Side-chain substitutions in a minibinder against an Omp19 domain-containing protein

The target, an alkaline proteinase inhibitor/outer membrane lipoprotein Omp19 domain-containing protein from Alphaproteobacteria, is modelled with this sequence: MRSFQSKPNPKSSRAAIITAALVTALFSMSAEAKPKKPTGLRGGNAAVATPANPAQAWLGQSIWRATSCDKKENFQTFSFTPTPQVEVGSGRKGEGEKLELLRVGTSTEGLIEIETRVCAPVGCNQTVERYKKIGPSQMQEWHFEGRLPEHQPYVLVRDGQAVDGSGPGRLFNRCTN

The starting design is a 70-residue minibinder: MNIEALIFRLMGRGLTKEEFLEVVEEFLKDVDPDDPEDVELFKIAVPIFGAQNDISEEYLDDYINSYLYN

Predicted complex (target, then binder):
């Protein structure tokens, strides 16, 4: 590994987080059938709908950690309200750096795809990052590219491999804290 | 200078200001001060990632200029 691997993973991605979602729902309602008529509202179709943004739903309500849920290193947490953002850090949630989360969706290949931005007065770095779902609670960095002002895009992870030869993209685990 | 290597090093979140500047200084040795594109790229990238670590752009610009030009 490279010289700074002992603390944050050297391929640290500033990956975005999603708030999840999910779940809004349920159900219902069935329960209130008796008291009175809740009328109408949404026609009995519970508020639990498939989320309008499945990638957002998949990512949210969780802390994603790159090493394991027992080590509090290299986390990312997504928040969608009041303003979409991702917090990234290498310690406790709430103590990381917040980036703008410009977009969350699914790539044409079916990967979770996010776009982030961080700015200084001189300009912004804007990234496109893609993650491959490996299991119900795990995803792998699959693509990471970014763009600095007035420069060609740079790529850190391509097709699941770090471009510096250090190995596959990192595996992020869904954790409760 | 190798911009991808610099970015890999500076995106390590949780760097102290001192650790960040150590990386910057390491890569400054590879910046060609007579190549304006190399200098400009460095001066764009470093402040952007410095903002991610709560380091002022003005401070970094002064630090880089002091190293490159005395």
């Amino acid at each position: 590994m490279r010289s700074f691997q002992s603390k944050p993973n050297p391929k640290s991605s500033r990956a975005a987080i999603i708030t999840a979602a999910l779940v809004t729902a349920l159900f219902s309602m069935s329960a209130e059938a008796k008291p009175k008529k809740p009328t109408g509202l949404r026609g009995g179709n519970a508020a639990v709908a498939t989320p309008a943004n499945p990638a957002q739903a998949w990512l949210g309500q969780s802390i994603w950690r790159a090493t394991s849920c027992d080590k509090k290193e290299n986390f990312q947490t997504f928040s969608f309200t009041p303003t979409p953002q991702v917090e990234v850090g290498s310690g406790r949630k709430g103590e990381g750096e917040k980036l703008e989360l410009l977009r969350v969706g699914t790539s044409t290949e079916g990967l979770i795809e996010i776009e982030t931005r961080v700015c200084a007065p001189v300009g912004c770095n804007q990234t496109v990052e893609r993650y491959k779902k490996i299991g119900p609670s795990q995803m792998q960095e699959w693509h990471f590219e970014g763009r600095l002002p007035e420069h060609q895009p740079y790529v850190l992870v391509r097709d699941g491999q770090a471009v510096d030869g250090s190995g596959p993209g990192r595996l992020f685990n869904r954790c409760t804290n | 200078m190798n911009i991808e290597a610099l970015i890999f090093r500076l995106m390590g979140r949780g760097l102290t200001k001192e650790e960040f500047l150590e990386v910057v200084e390491e890569f400054l040795k590879d910046v060609d001060p007579d190549d304006p594109e190399d200098v400009e790229l460095f001066k764009i990238a470093v402040p952007i990632f410095g903002a991610q670590n709560d380091i002022s752009e003005e401070y970094l610009d002064d630090y880089i200029n002091s190293y490159l030009y005395n």

The site consists of several target strands and their adjoining loops. From the binder's first helix, I3, E4, I7 and F8 cover a largely hydrophobic patch that includes target L148, Y154 and L156. In the following loop, binder M11 meets target F144, and binder R13 lies along target V88 to S90. The binder's third helix rests against target A120, V122 to N125, P149 and H151, and reaches the acidic E97.

All structures and changes in binding described here are computed, and none is measured. Each candidate is compared with the working design, the best variant up to that point.

The first candidate, I7→N/F8→W, is less likely to bind, by the model. In the starting design, binder I7 lies against target Y154 and L156, and binder F8 against target R2, L156 and D164. The variant cannot be placed reliably on the target. A polar amide may suit this hydrophobic patch poorly, or tryptophan may be too bulky, but the two effects cannot be separated.

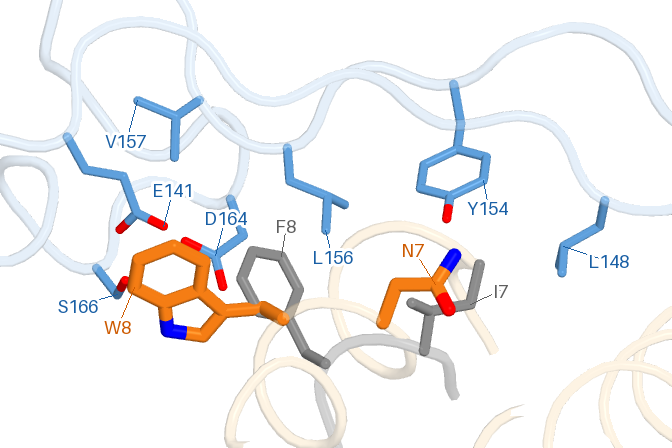
Binder I7→N/F8→W near target L148, Y154, L156 and D164, with old side chains in gray, new ones in orange and target residues in blue. Throughout, dashed lines are the polar contacts of just the one model drawn; the text counts only contacts that most of the models share.

E4→R/G12→S is predicted to be neutral. Binder E4 rests on target Y154, whereas arginine only grazes Y154 and V155, and position 12 has no consistent partner before or after. The binder shifts, gaining a salt bridge from its R13 to target E129 while its I3 loses target L148, among other changes. These gains and losses may cancel, and the pair is not kept.

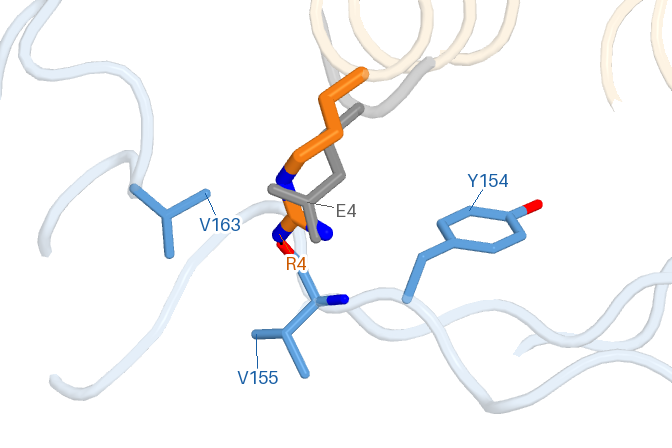
Binder E4→R near target Y154, V155 and V163, with the old binder superimposed on the new pose.

With L41→R, the binder comes out behind in the prediction. Its L41, in the third helix, sits against target H151, and the arginine variant has no dependable bound arrangement. A plausible reading is that the histidine ring is better covered by a compact nonpolar group than by a long, charged one.

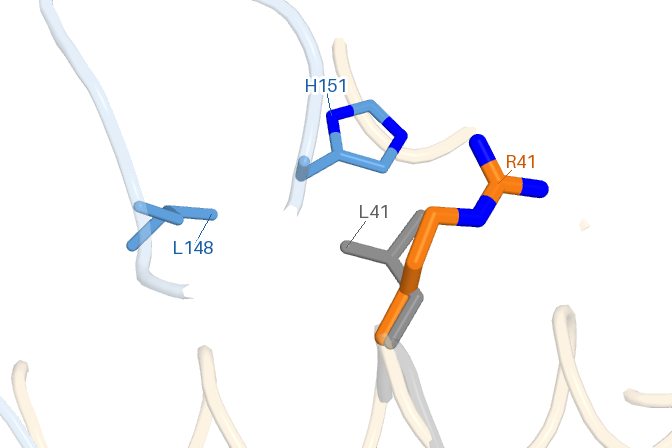
Binder L41→R near target L148 and H151, with the variant placed on the earlier pose.

The pair E4→W/R13→M is predicted to be deleterious. Beforehand, binder E4 contacts target Y154, while binder R13 lies over target V88 and G89 and forms a backbone hydrogen bond with S90. Methionine removes a positive charge close to target R170, which might be expected to help, yet the model finds no convincing complex. Either substitution could be responsible.

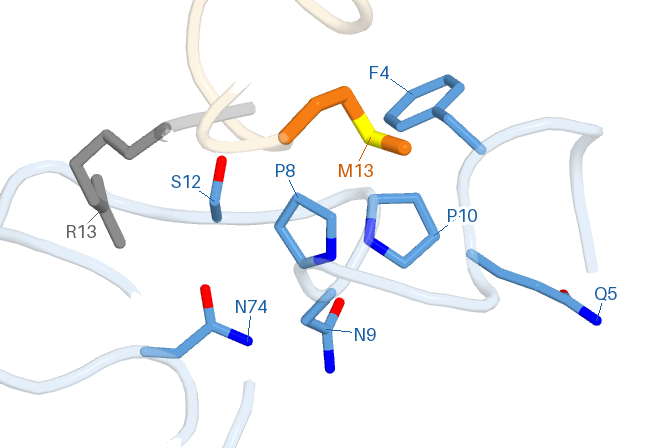
Binder R13→M near target F4, Q5, P8 and N74, with the variant placed on the earlier pose.

I7→F makes the design less likely to bind, by the model. The isoleucine fits against target Y154 and L156, but with phenylalanine the binder's placement becomes uncertain. Hydrophobicity alone therefore seems insufficient at position 7, where a rigid ring may be hard to accommodate.

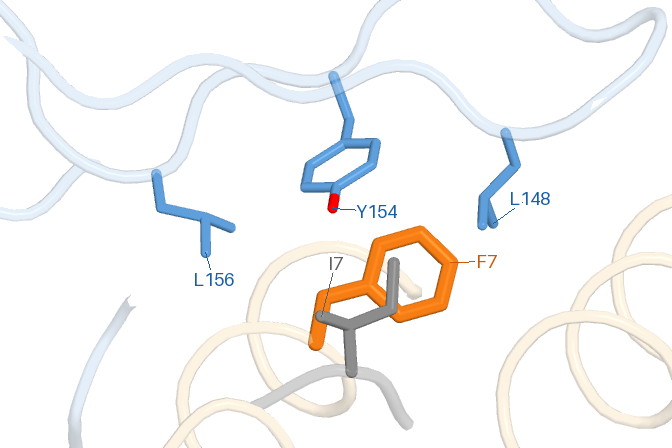
Binder I7→F beside target L148, Y154 and L156.

The candidate I7→M/F49→Q is predicted to bind more tightly and becomes the working design. In a shifted pose, binder M7 keeps the contact with target Y154 and reaches L148 in place of L156. Binder F49 had pressed against target N125, whereas Q49 only brushes V118 and N125, and binder P47 eases away from target V122. Flexible methionine may follow the hydrophobic surface better, and glutamine may be a better neighbour for an asparagine, but neither can be credited alone.

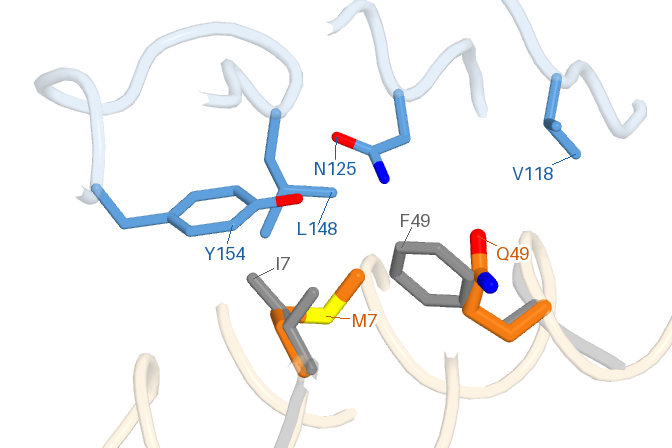
Binder I7→M/F49→Q with target V118, N125, L148 and Y154, the old binder superimposed on the new pose.

On this background, the modelled interface deteriorates with Q52→E. Binder Q52, in the third helix, touches target E97 and V118, while the glutamate retains only E97 as the pose moves. Since the two side chains are nearly the same size, repulsion between neighbouring carboxylates is the likely cause.

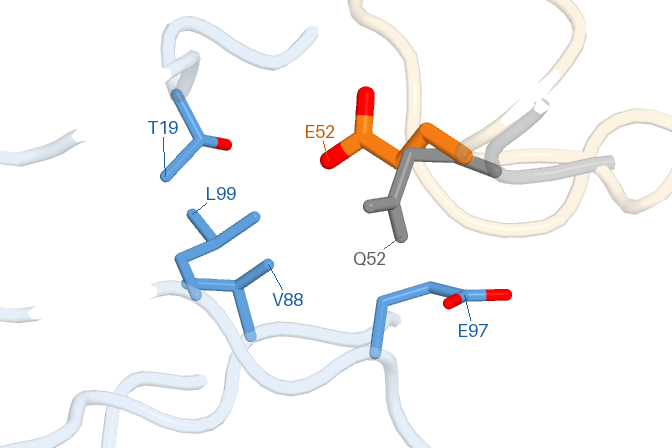
Binder Q52→E near target V88, E97 and L99, with the old binder superimposed on the new pose.

D32→L is predicted to bind more weakly. This binder loop position has no stable contact with the target as either residue. The binder nevertheless moves: its I3 and M7 lose target L148 and its E4 leaves target Y154, although new contacts include a salt bridge from binder R13 to target E129. Local contacts do not explain the result, which may reflect a change in the loop's conformation.

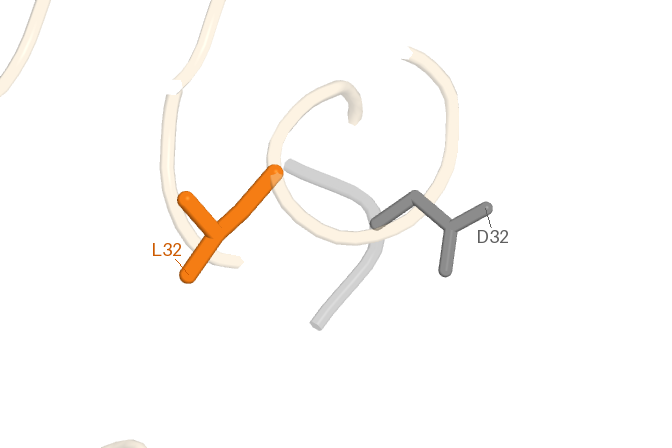
Binder D32→L, with the old binder superimposed on the new pose and no target residue near enough to draw.

F8→G comes out ahead in the prediction and is carried forward. In the working design, binder F8 leans on target L156, which glycine hardly reaches. Losing a hydrophobic contact does not itself explain a gain, and glycine usually destabilizes a helix. Because the pose changes, one possibility is that removing the ring lets the first helix settle more comfortably. That would fit the earlier setback with tryptophan here, although that candidate also altered position 7.

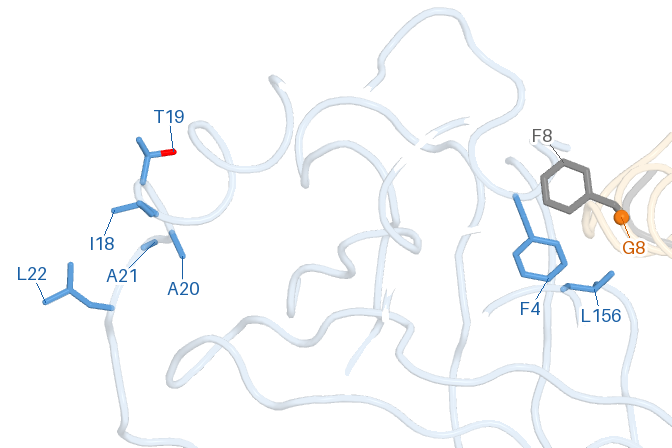
Binder F8→G with target F4, I18 to L22 and L156.

The combination R13→F/A51→L is predicted to be deleterious. Binder F13 contacts target N74 and removes the like-charge pairing with R170, while binder L51 rests on target A120, which alanine only skims. Both changes look favorable locally, but the pose shifts and the third helix gives up other interactions: binder I48 with target P149, binder Q52 with target V118, and a hydrogen bond that binder Q49 now makes to target N125 in the working design. These losses may outweigh the gains, though they cannot be assigned to either substitution.

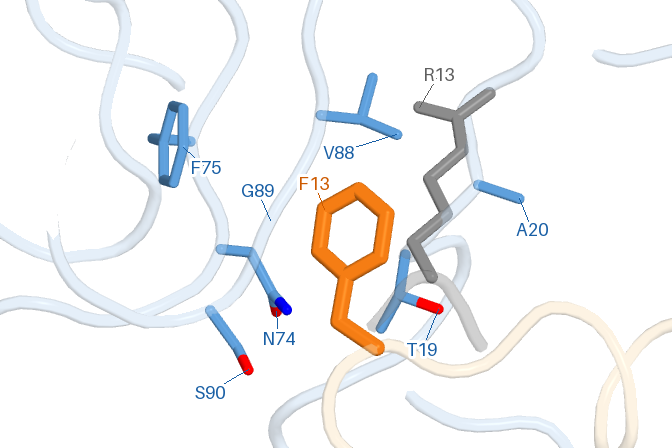
Binder R13→F near target N74, F75, V88, G89 and S90.

With P47→L the modelled interface improves, and the substitution joins the working design. Binder P47 makes only glancing contact with target A120 and V122, whereas leucine sits firmly against V122. Leucine offers this loop more nonpolar surface and restores a backbone NH, which may regularize the third helix. As the binder repositions, its M11 trades target Y154 for L156, and its G12 and R13 gain backbone hydrogen bonds to target R170 and N74, respectively. Binder E57 loses both its packing and its hydrogen bond with target V122, so the benefit may reflect the whole rearrangement.

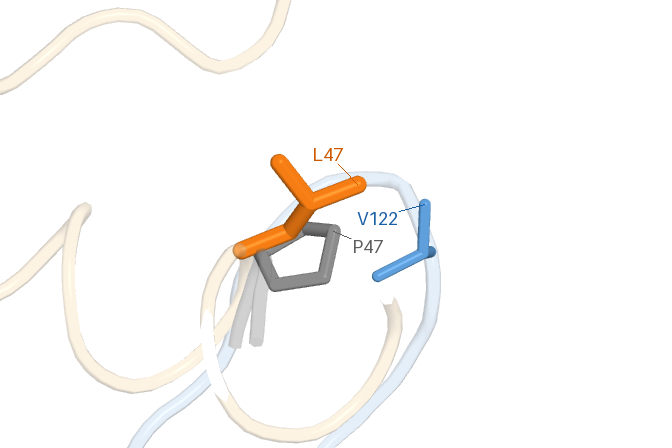
Binder P47→L beside target V122.

The charge reversal E37→R is predicted to bind more weakly. Binder E37, in the third helix, forms a salt bridge with R14 in a target helix. Arginine finds no lasting partner, and the pose shifts. The cost could come from losing the bridge or from introducing a positive charge in the vicinity of target R14.

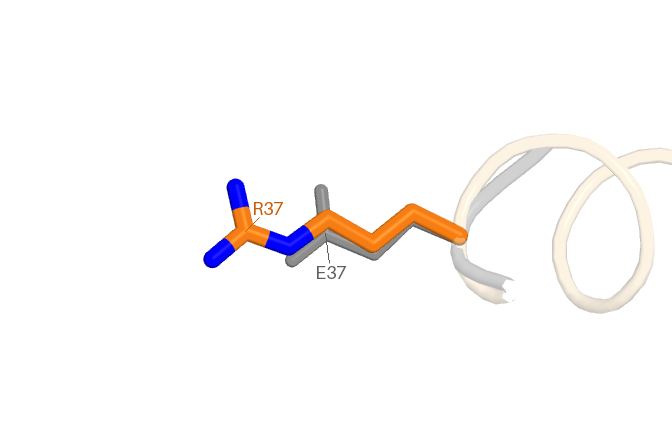
Binder E37→R, with the old binder superimposed on the new pose and no target residue within drawing range.

M7→V comes out far behind in the prediction. Valine still touches target Y154, as methionine does, but the binder moves. Its M11 loses target L156 and its Q49 loses the hydrogen bond to target N125, while its A51 gains target A120. Short and β-branched, valine may reach Y154 only by pulling the rest of the interface out of position, and it is also less favorable in a helix. Together with the phenylalanine result, this suggests that position 7 needs both length and flexibility.

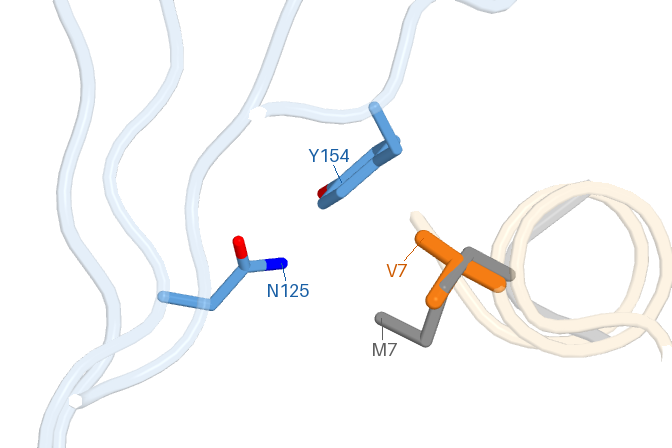
Binder M7→V with target N125 and Y154, the old binder superimposed on the new pose.

E37→D leaves predicted binding essentially unchanged and is not adopted. The shorter aspartate no longer holds the salt bridge with target R14 and makes no other persistent contact. The bridge thus appears dispensable, and the penalty for arginine at this position more probably arises from its positive charge or its size.

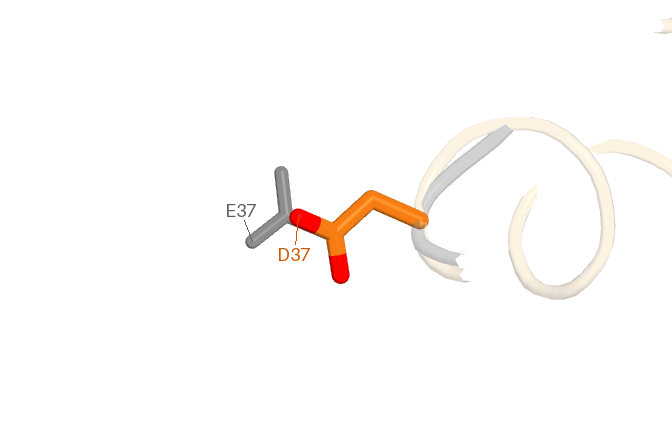
Binder E37→D, with the old binder superimposed on the new pose and no target residue close enough to show.

Q49→Y is predicted to be neutral, so glutamine stays. Tyrosine preserves the hydrogen bond to target N125 and adds contact with V118. Elsewhere, binder M7 gains target L148 and binder M11 gains target Y154, while binder I48 loses target P149. Position 49 evidently has room for a ring, and the hydrogen bond common to both residues may matter more than the added packing.

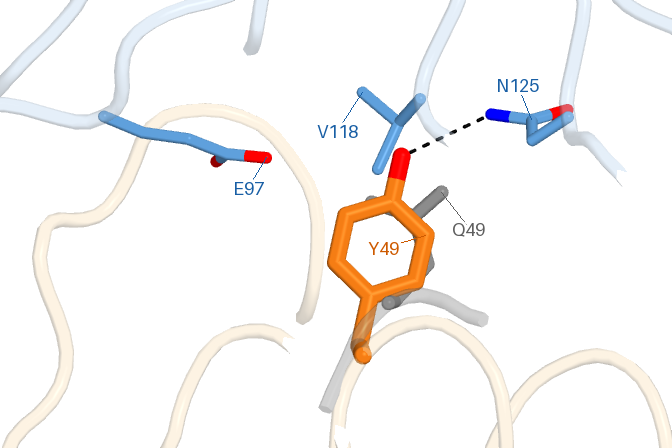
Binder Q49→Y near target E97, V118 and N125.

The best design overall carries I7→M/F8→G/P47→L/F49→Q. It is predicted to bind much more tightly than the starting design, and its interface is modelled with confidence. Its sequence is: MNIEALMGRLMGRGLTKEEFLEVVEEFLKDVDPDDPEDVELFKIAVLIQGAQNDISEEYLDDYINSYLYN

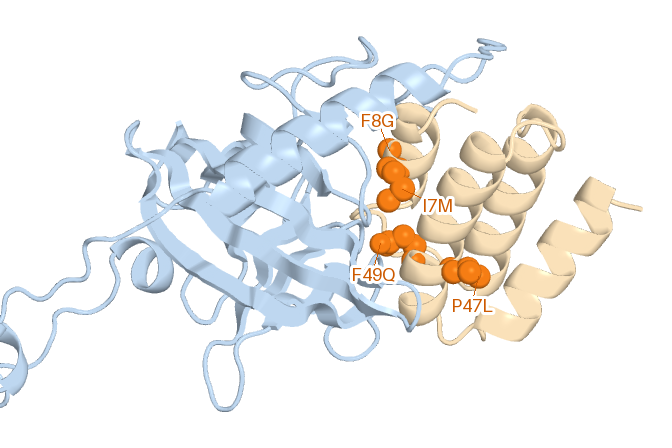
The whole final complex, with the target in pale blue, the binder in pale orange and the side chains that differ from the start as orange spheres.

The predictions favor a binder that covers two largely hydrophobic areas of this target. On the first, binder I3, E4, M7 and M11 lie against target F144, L148, Y154 and L156. Position 7 is sensitive and does best with flexible, unbranched methionine, while position 8 does better as glycine than as phenylalanine. On the second, binder L41, I44, L47 and I48 cover target V118, V122 to C124, P149 and H151, with leucine preferred to arginine at 41 and to proline at 47.

Around these areas, the model favors uncharged polar groups: glutamine or tyrosine at binder position 49 to hydrogen-bond with target N125, and glutamine at 52 beside target E97. The binder loop from G12 to G14 adds backbone hydrogen bonds to target R170, N74 and S90, and either acidic residue serves at binder position 37. The substitutions to avoid, by these predictions, are valine or phenylalanine at 7, leucine at 32, arginine at 37 or 41, and glutamate at 52. Asparagine at 7 and hydrophobic replacements for binder R13 are also doubtful, although each appears only alongside another substitution.